Client: The target is methylated-DNA--protein-cysteine methyltransferase, a DNA repair protein. The site is a mostly helical surface with adjoining loops, and the binder is a nanobody.

Target: MSVETLVAEMAHGRVSKIFDGGKLIGISIDEGGVNHAEGLESGFDWPDLVEDIDWSMVTPFRRLVFEALLDNVPRGSLITYGELASAAGSPGSARAVGSALSSNPWPLVVPCHRVVRSNGHIGPYSAGSGIFTKRWLLISEGLEIDAEFRFDQKNLMKIAREARDATIQTKM

Starting nanobody: DVQLQESGGGLVQAGGSLRLSCAASGSLLSMSTVGWWRQAPGKEREFVARIFDGDESYLADSVKGRFTISIDSAENTLALQMNRLKPEDTAVYYCFARKGKLYWGQGTQVTVSS

Predicted complex (target, then binder):
Amino acid sequence: MSVETLVAEMAHGRVSKIFDGGKLIGISIDEGGVNHAEGLESGFDWPDLVEDIDWSMVTPFRRLVFEALLDNVPRGSLITYGELASAAGSPGSARAVGSALSSNPWPLVVPCHRVVRSNGHIGPYSAGSGIFTKRWLLISEGLEIDAEFRFDQKNLMKIAREARDATIQTKM
Amino acid sequence: DVQLQESGGGLVQAGGSLRLSCAASGSLLSMSTVGWWRQAPGKEREFVARIFDGDESYLADSVKGRFTISIDSAENTLALQMNRLKPEDTAVYYCFARKGKLYWGQGTQVTVSS
């Protein structure tokens, strides 16, 4: 196994990309002091890295959850664990979704920080400085997260979407 | 950019069958995922089926045993065979594919009459 690390500094830690044989096998977010943010002018907008993900590292259920997140939850949007379970094709599986997300090898690329509790609390995060890193990431995406780690429920995304990726007008 | 075009929608009676097709401008076998979503009027869109890496298929619980998804590599088309259709299957069906970025088709209407 060969590992390639690219270091980027951000306000709440260091980010590293880990490759093996040209496949992305991990993203590491290390704890750290506040430093200059480099290479993050538009936040974490790394669409090319999704193509490099080594999907053999995860179960089919975890891949369904991760792909549902990639499909439906753009930067600046939030989804609940229950709604993500429905988007993955398994309504009622919110607990299993939580377990799948807690072991995400690719934070930032697979945006598990955008998954929140239905009660208005952003919930835990397993990378970097935990919930503080999650709060910082959400704020960097334009969301307001208060000192008690709560978000405005107006920011919850509904899984209702027109086919707008091809710049297509709605037709009857 | 990948362009996707659905066809095969229409009106069908409950219990009937329908086959949707999706033509793609790029090789479907080169995409990390291809599949179908649907959206009924006034409802959130619902995952229907997908194929990862041109290999294993996964279907939503609501359509398992009734729907089949497949790739015709010779024609470079993605198919959704829908059997034992129910009025609840009435929706616009969207083809999608991911090659880094996610691409969507324009949708095709399926209406199942009771």

Consultant: Every structure and outcome here is a computed prediction, with no assay behind it. Numbering runs sequentially along each chain, not by an antibody scheme. Each mutant is compared with the baseline, the best design so far.

Client: Is the p.Lys99Gly mutant a stronger binder?

Consultant: No, it is predicted to be far weaker. Lys99, in the binder's CDR3 loop, only grazes target Glu51, yet with glycine no reliable binding pose emerges. That contact hardly explains the loss; glycine may make the loop too flexible.

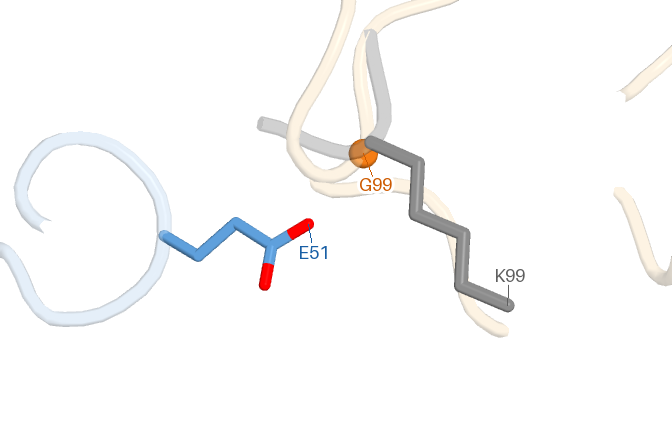
The p.Lys99Gly edit on the baseline pose near target Glu51, with the old side chain gray, the new residue orange and target residues blue. Throughout, dashed lines are the polar contacts of just the one model drawn; the text goes by what most predictions agree on, which may be fewer bonds.

Client: Should p.Phe52Tyr keep, gain or lose binding?

Consultant: It is likely to lose a great deal. Phe52 in CDR2 rests against target Arg63, Leu64 and Glu67, and the tyrosine mutant cannot be placed with confidence. The spot probably fits a plain phenyl ring closely, leaving an added hydroxyl poorly accommodated.

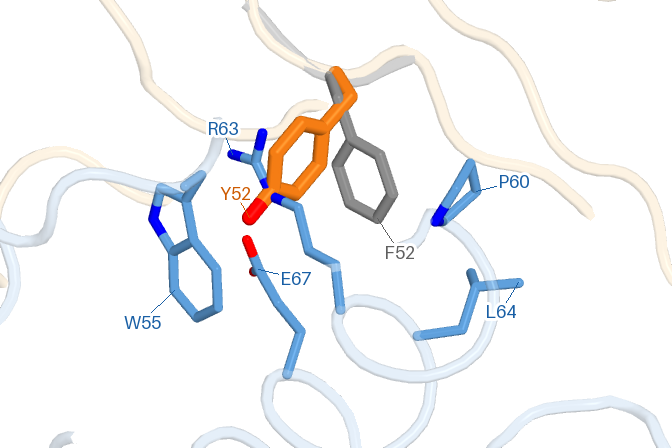
The p.Phe52Tyr edit on the baseline pose, beside target Arg63, Leu64 and Glu67.

Client: Are p.Asp53Asn, p.Arg98Lys and p.Leu102Tyr together a gain or a loss?

Consultant: A large predicted loss, with no dependable pose. In the baseline, Asp53 in CDR2 forms a salt bridge with target Arg63. In CDR3, Arg98 bridges to target Glu67 and Asp71 and touches Leu70, while the binder's Leu102 lies against that same Asp71. Removing a charge, shortening a basic side chain or adding bulk could each be responsible.

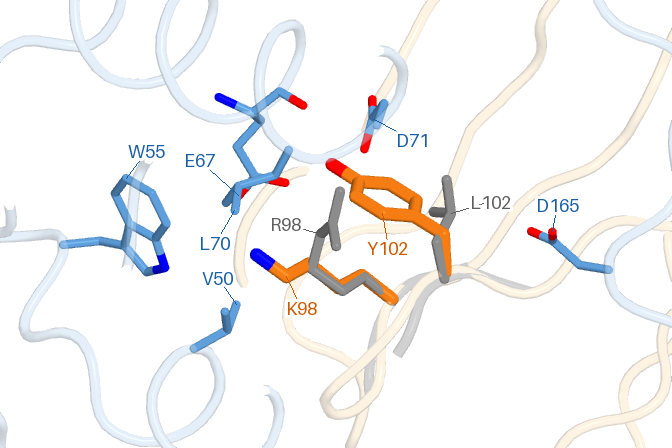
The p.Leu102Tyr and p.Arg98Lys edits on the baseline pose, near target Glu67, Leu70 and Asp71.

Client: Do p.Ser32Arg, p.Gly100Ser and p.Tyr103Asn make a stronger binder?

Consultant: No, it is predicted to bind about as well, so the baseline stays. In CDR1, Ser32's backbone hydrogen bond to target Arg63 gives way to an arginine that pairs with target Glu67 but sits near Arg63's like charge. In CDR3, position 100 trades a backbone hydrogen bond with target Glu51 for a glancing touch, and 103 has no steady contact either way. The pose shifts, parting binder Thr33 and Arg98 from Glu67, and Arg98 from target Leu70. Gains and losses may cancel.

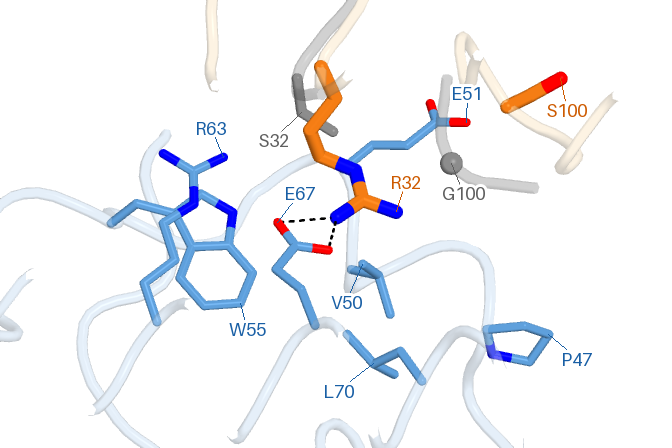
The p.Ser32Arg and p.Gly100Ser edits, with target Glu51, Arg63 and Glu67.

Client: What is expected of p.Phe52Tyr with p.Lys99Arg and p.Lys101Arg?

Consultant: Binding is likely to fall sharply, and no convincing pose appears. The two CDR3 lysines have little or no target contact, and arginine preserves their charge. Tyrosine at 52 is damaging alone, so it could account for this.

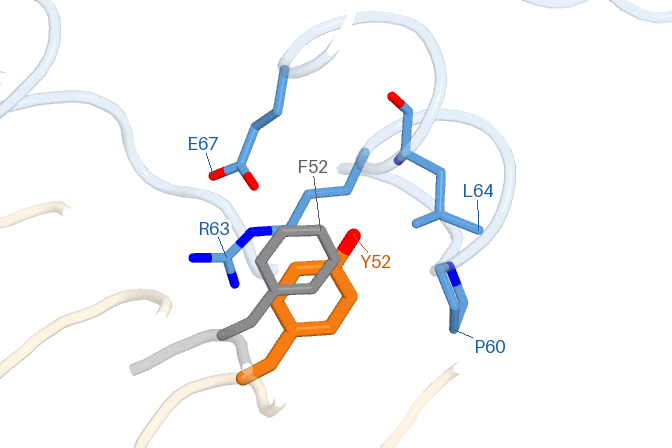
The p.Phe52Tyr edit among target Pro60, Arg63, Leu64 and Glu67.

Client: Is p.Phe52Met a gain or a loss?

Consultant: A large computed loss. Methionine is hydrophobic too, but yields no trustworthy pose. A flexible chain presumably cannot replace the flat ring against target Leu64 and the carbon stretches of Arg63 and Glu67.

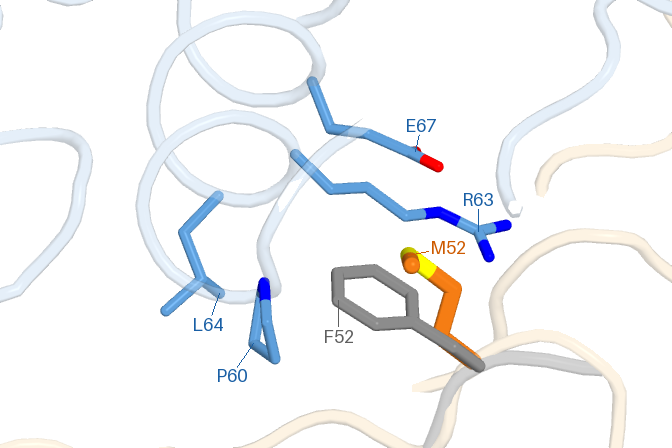
The p.Phe52Met edit on the baseline pose, beside target Arg63, Leu64 and Glu67.

Client: Do p.Phe52Ile, p.Asp53Asn and p.Arg98Gly strengthen binding?

Consultant: No, predicted binding is far weaker, and the pose is uncertain. The binder gives up its ring at 52 along with charges that pair with target Arg63, Glu67 and Asp71. Their shares in the loss cannot be separated.

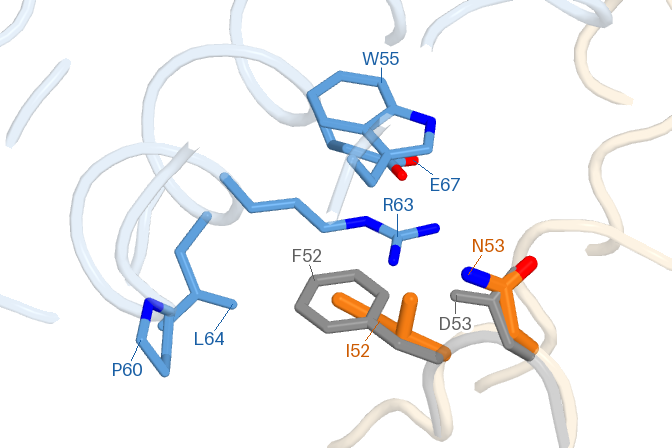
The p.Phe52Ile and p.Asp53Asn edits on the baseline pose, near target Arg63, Leu64 and Glu67.

Client: Would p.Arg50His, p.Phe52Gln and p.Tyr58Met keep, gain or lose binding?

Consultant: They are likely to lose heavily, with no settled pose, so the starting design remains the baseline. In CDR2, Arg50 pairs with target Asp71 and touches Leu64, while binder Tyr58 covers target Pro60 and Leu64. Shorter, mostly neutral histidine probably forfeits the salt bridge, but two aromatic rings disappear as well.

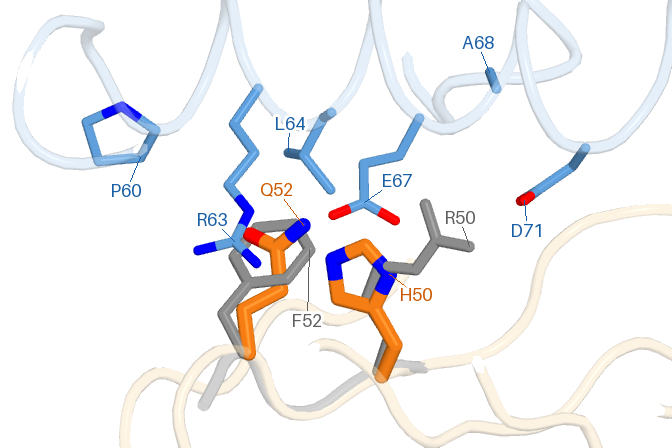
The p.Phe52Gln and p.Arg50His edits on the baseline pose, near target Leu64, Glu67 and Asp71.

Client: Are p.Asp55Gly, p.Ser57Ala and p.Tyr58Ala a gain or a loss?

Consultant: A predicted gain, and all three enter the baseline. CDR2 positions 55 and 57 have no steady target contact before or after. Ala58 keeps tyrosine's contact with target Leu64 but not Pro60. The pose shifts: binder Phe52 and Glu56 now reach Pro60, and framework Phe47 reaches Leu64, although binder Arg98 lets go of target Glu67 and Leu70. Smaller side chains may let their neighbors settle onto this nonpolar patch, but no single edit can take the credit.

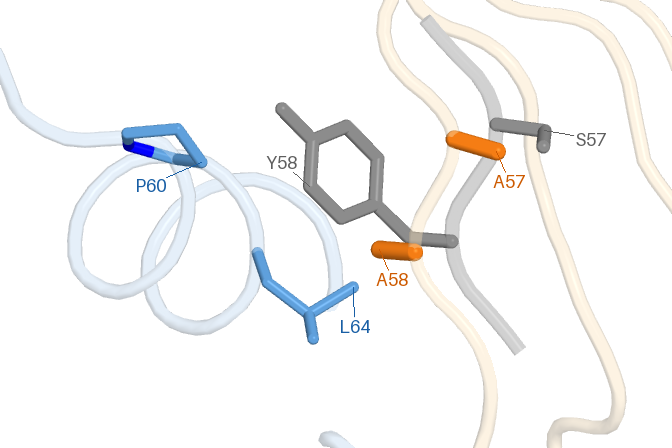
The p.Tyr58Ala and p.Ser57Ala edits, with target Pro60 and Leu64.

Client: Is the p.Asp53Glu mutant a stronger binder?

Consultant: No, it is predicted to be weaker. Both acids form the salt bridge from CDR2 to target Arg63, so the contacts don't explain the drop. The longer glutamate may cost more to hold in place.

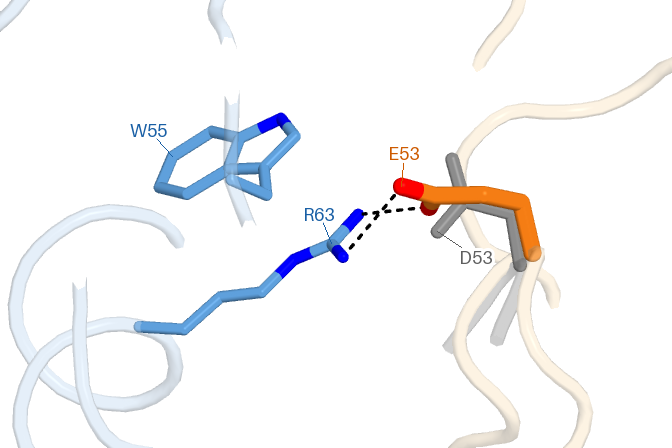
The p.Asp53Glu edit, with target Trp55 and Arg63.

Client: Should p.Arg50Lys, p.Phe52Leu and p.Leu102Ile keep, gain or lose binding?

Consultant: They are likely to lose a lot, leaving no credible pose. Binder Arg50 now bridges both target Glu67 and Asp71, which lysine may struggle to do without arginine's broad guanidinium group. Leucine removes the ring at 52, and isoleucine changes the shape facing Asp71. Any of these seemingly conservative swaps could matter.

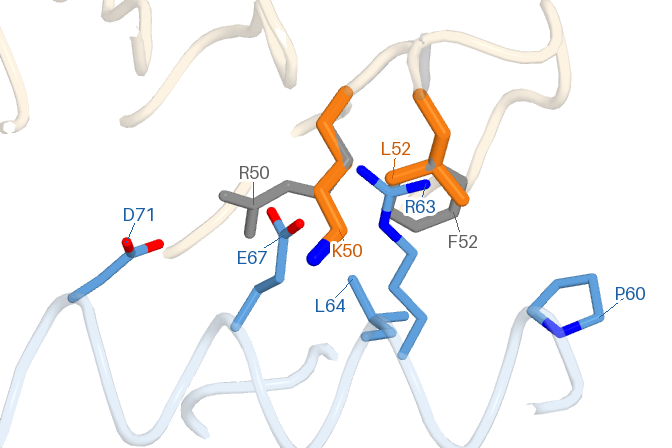
The p.Arg50Lys and p.Phe52Leu edits on the baseline pose, near target Leu64, Glu67 and Asp71.

Client: Are p.Gly55Glu, p.Glu56Ile and p.Ala58Tyr a gain or a loss?

Consultant: A large modelled loss, with the pose unresolved. In the baseline's CDR2, Gly55 has no steady partner, while Glu56 and Ala58 touch target Pro60 and Leu64 respectively. Added bulk may disturb that fit, though the starting design accommodates Tyr58, so tyrosine alone need not be the cause.

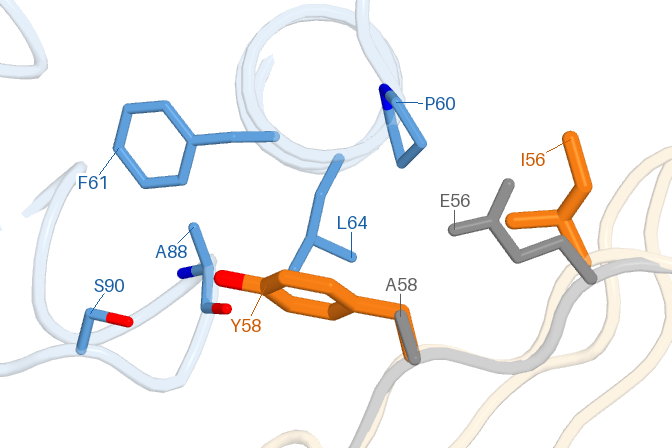
The p.Ala58Tyr and p.Glu56Ile edits on the baseline pose, near target Pro60 and Leu64.

Client: Does p.Thr33Ser make a stronger binder?

Consultant: Yes, it is predicted to be stronger and becomes the baseline. Thr33 in CDR1 both hydrogen-bonds to and presses against target Glu67; serine keeps just the hydrogen bond. The pose shifts, and binder Arg98 regains its salt bridge to Glu67. Dropping the methyl group may make room for that pairing.

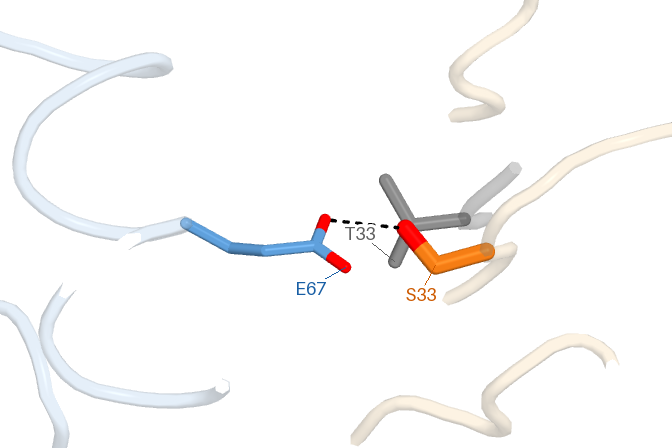
The p.Thr33Ser edit, with target Glu67.

Client: On this baseline, should p.Phe52Tyr keep, gain or lose binding?

Consultant: It is again likely to lose heavily. Binder Phe52 still lies against target Arg63, Leu64 and Glu67, and tyrosine gives no reliable pose. The shifted interface seems no more tolerant of the hydroxyl.

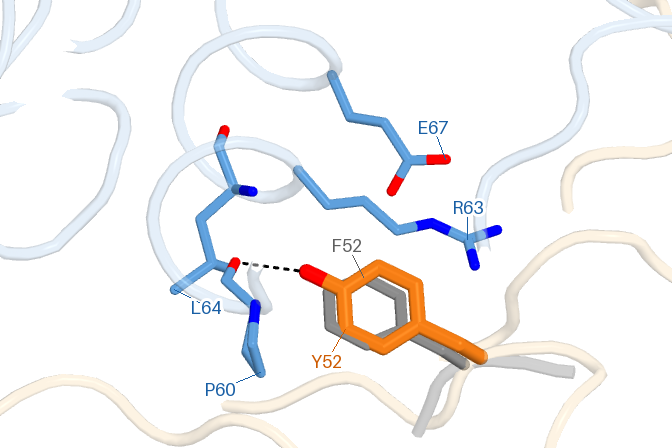
The p.Phe52Tyr edit, with target Pro60, Arg63, Leu64 and Glu67.

Client: Are p.Ser33Pro, p.Asp53Tyr and p.Gly100Ser a gain or a loss?

Consultant: A large predicted loss, with no clear pose. Proline removes the CDR1 hydroxyl that bonds to target Glu67, and tyrosine removes the CDR2 charge facing target Arg63. Those seem likelier causes than the edit at binder Gly100, which only brushes target Val50 and Glu51.

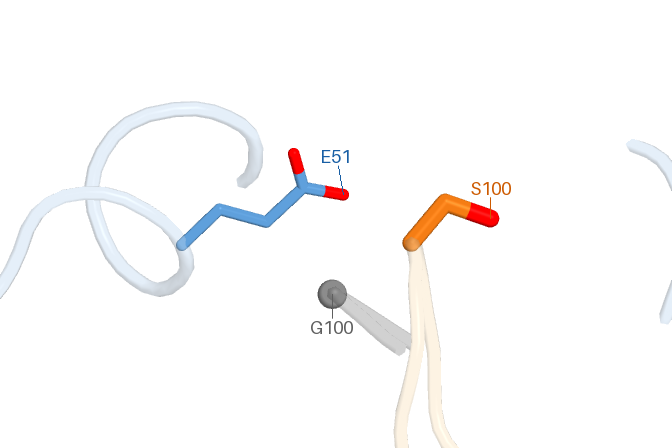
The p.Gly100Ser edit on the baseline pose, near target Glu51.

Client: Which design comes out best?

Consultant: The one carrying p.Thr33Ser, p.Asp55Gly, p.Ser57Ala and p.Tyr58Ala. It is predicted to bind far better than the start, with moderate confidence in its interface.

Final nanobody: DVQLQESGGGLVQAGGSLRLSCAASGSLLSMSSVGWWRQAPGKEREFVARIFDGGEAALADSVKGRFTISIDSAENTLALQMNRLKPEDTAVYYCFARKGKLYWGQGTQVTVSS

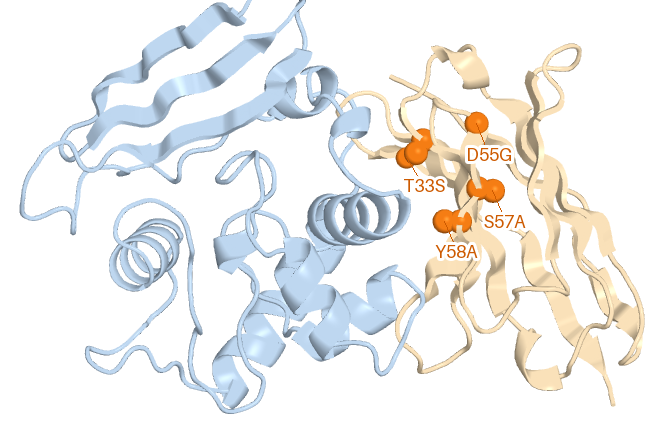
The whole final complex, target pale blue and binder pale orange, with side chains that differ from the start as orange spheres.

Client: What does this target want from a binder?

Consultant: The predictions favor phenylalanine at binder position 52, against target Arg63, Leu64 and Glu67, with complementary charges around it. Binder Asp53 suits target Arg63 better than glutamate does. Binder Arg50 and Arg98 both pair with target Glu67 and Asp71, though neither arginine is edited alone. The unedited framework contributes too, with Phe47 on target Leu64, Ala88 and Gly89, and binder Glu44 pairing with target Arg161.

Nearby, the predictions favor small binder residues: serine at 33 to hydrogen-bond with target Glu67, and Gly55, Ala57 and Ala58 as a set. They argue against replacing Phe52, even with tyrosine or methionine, against glycine at 99, and against combinations that strip the paired charges or put bulk back into CDR2.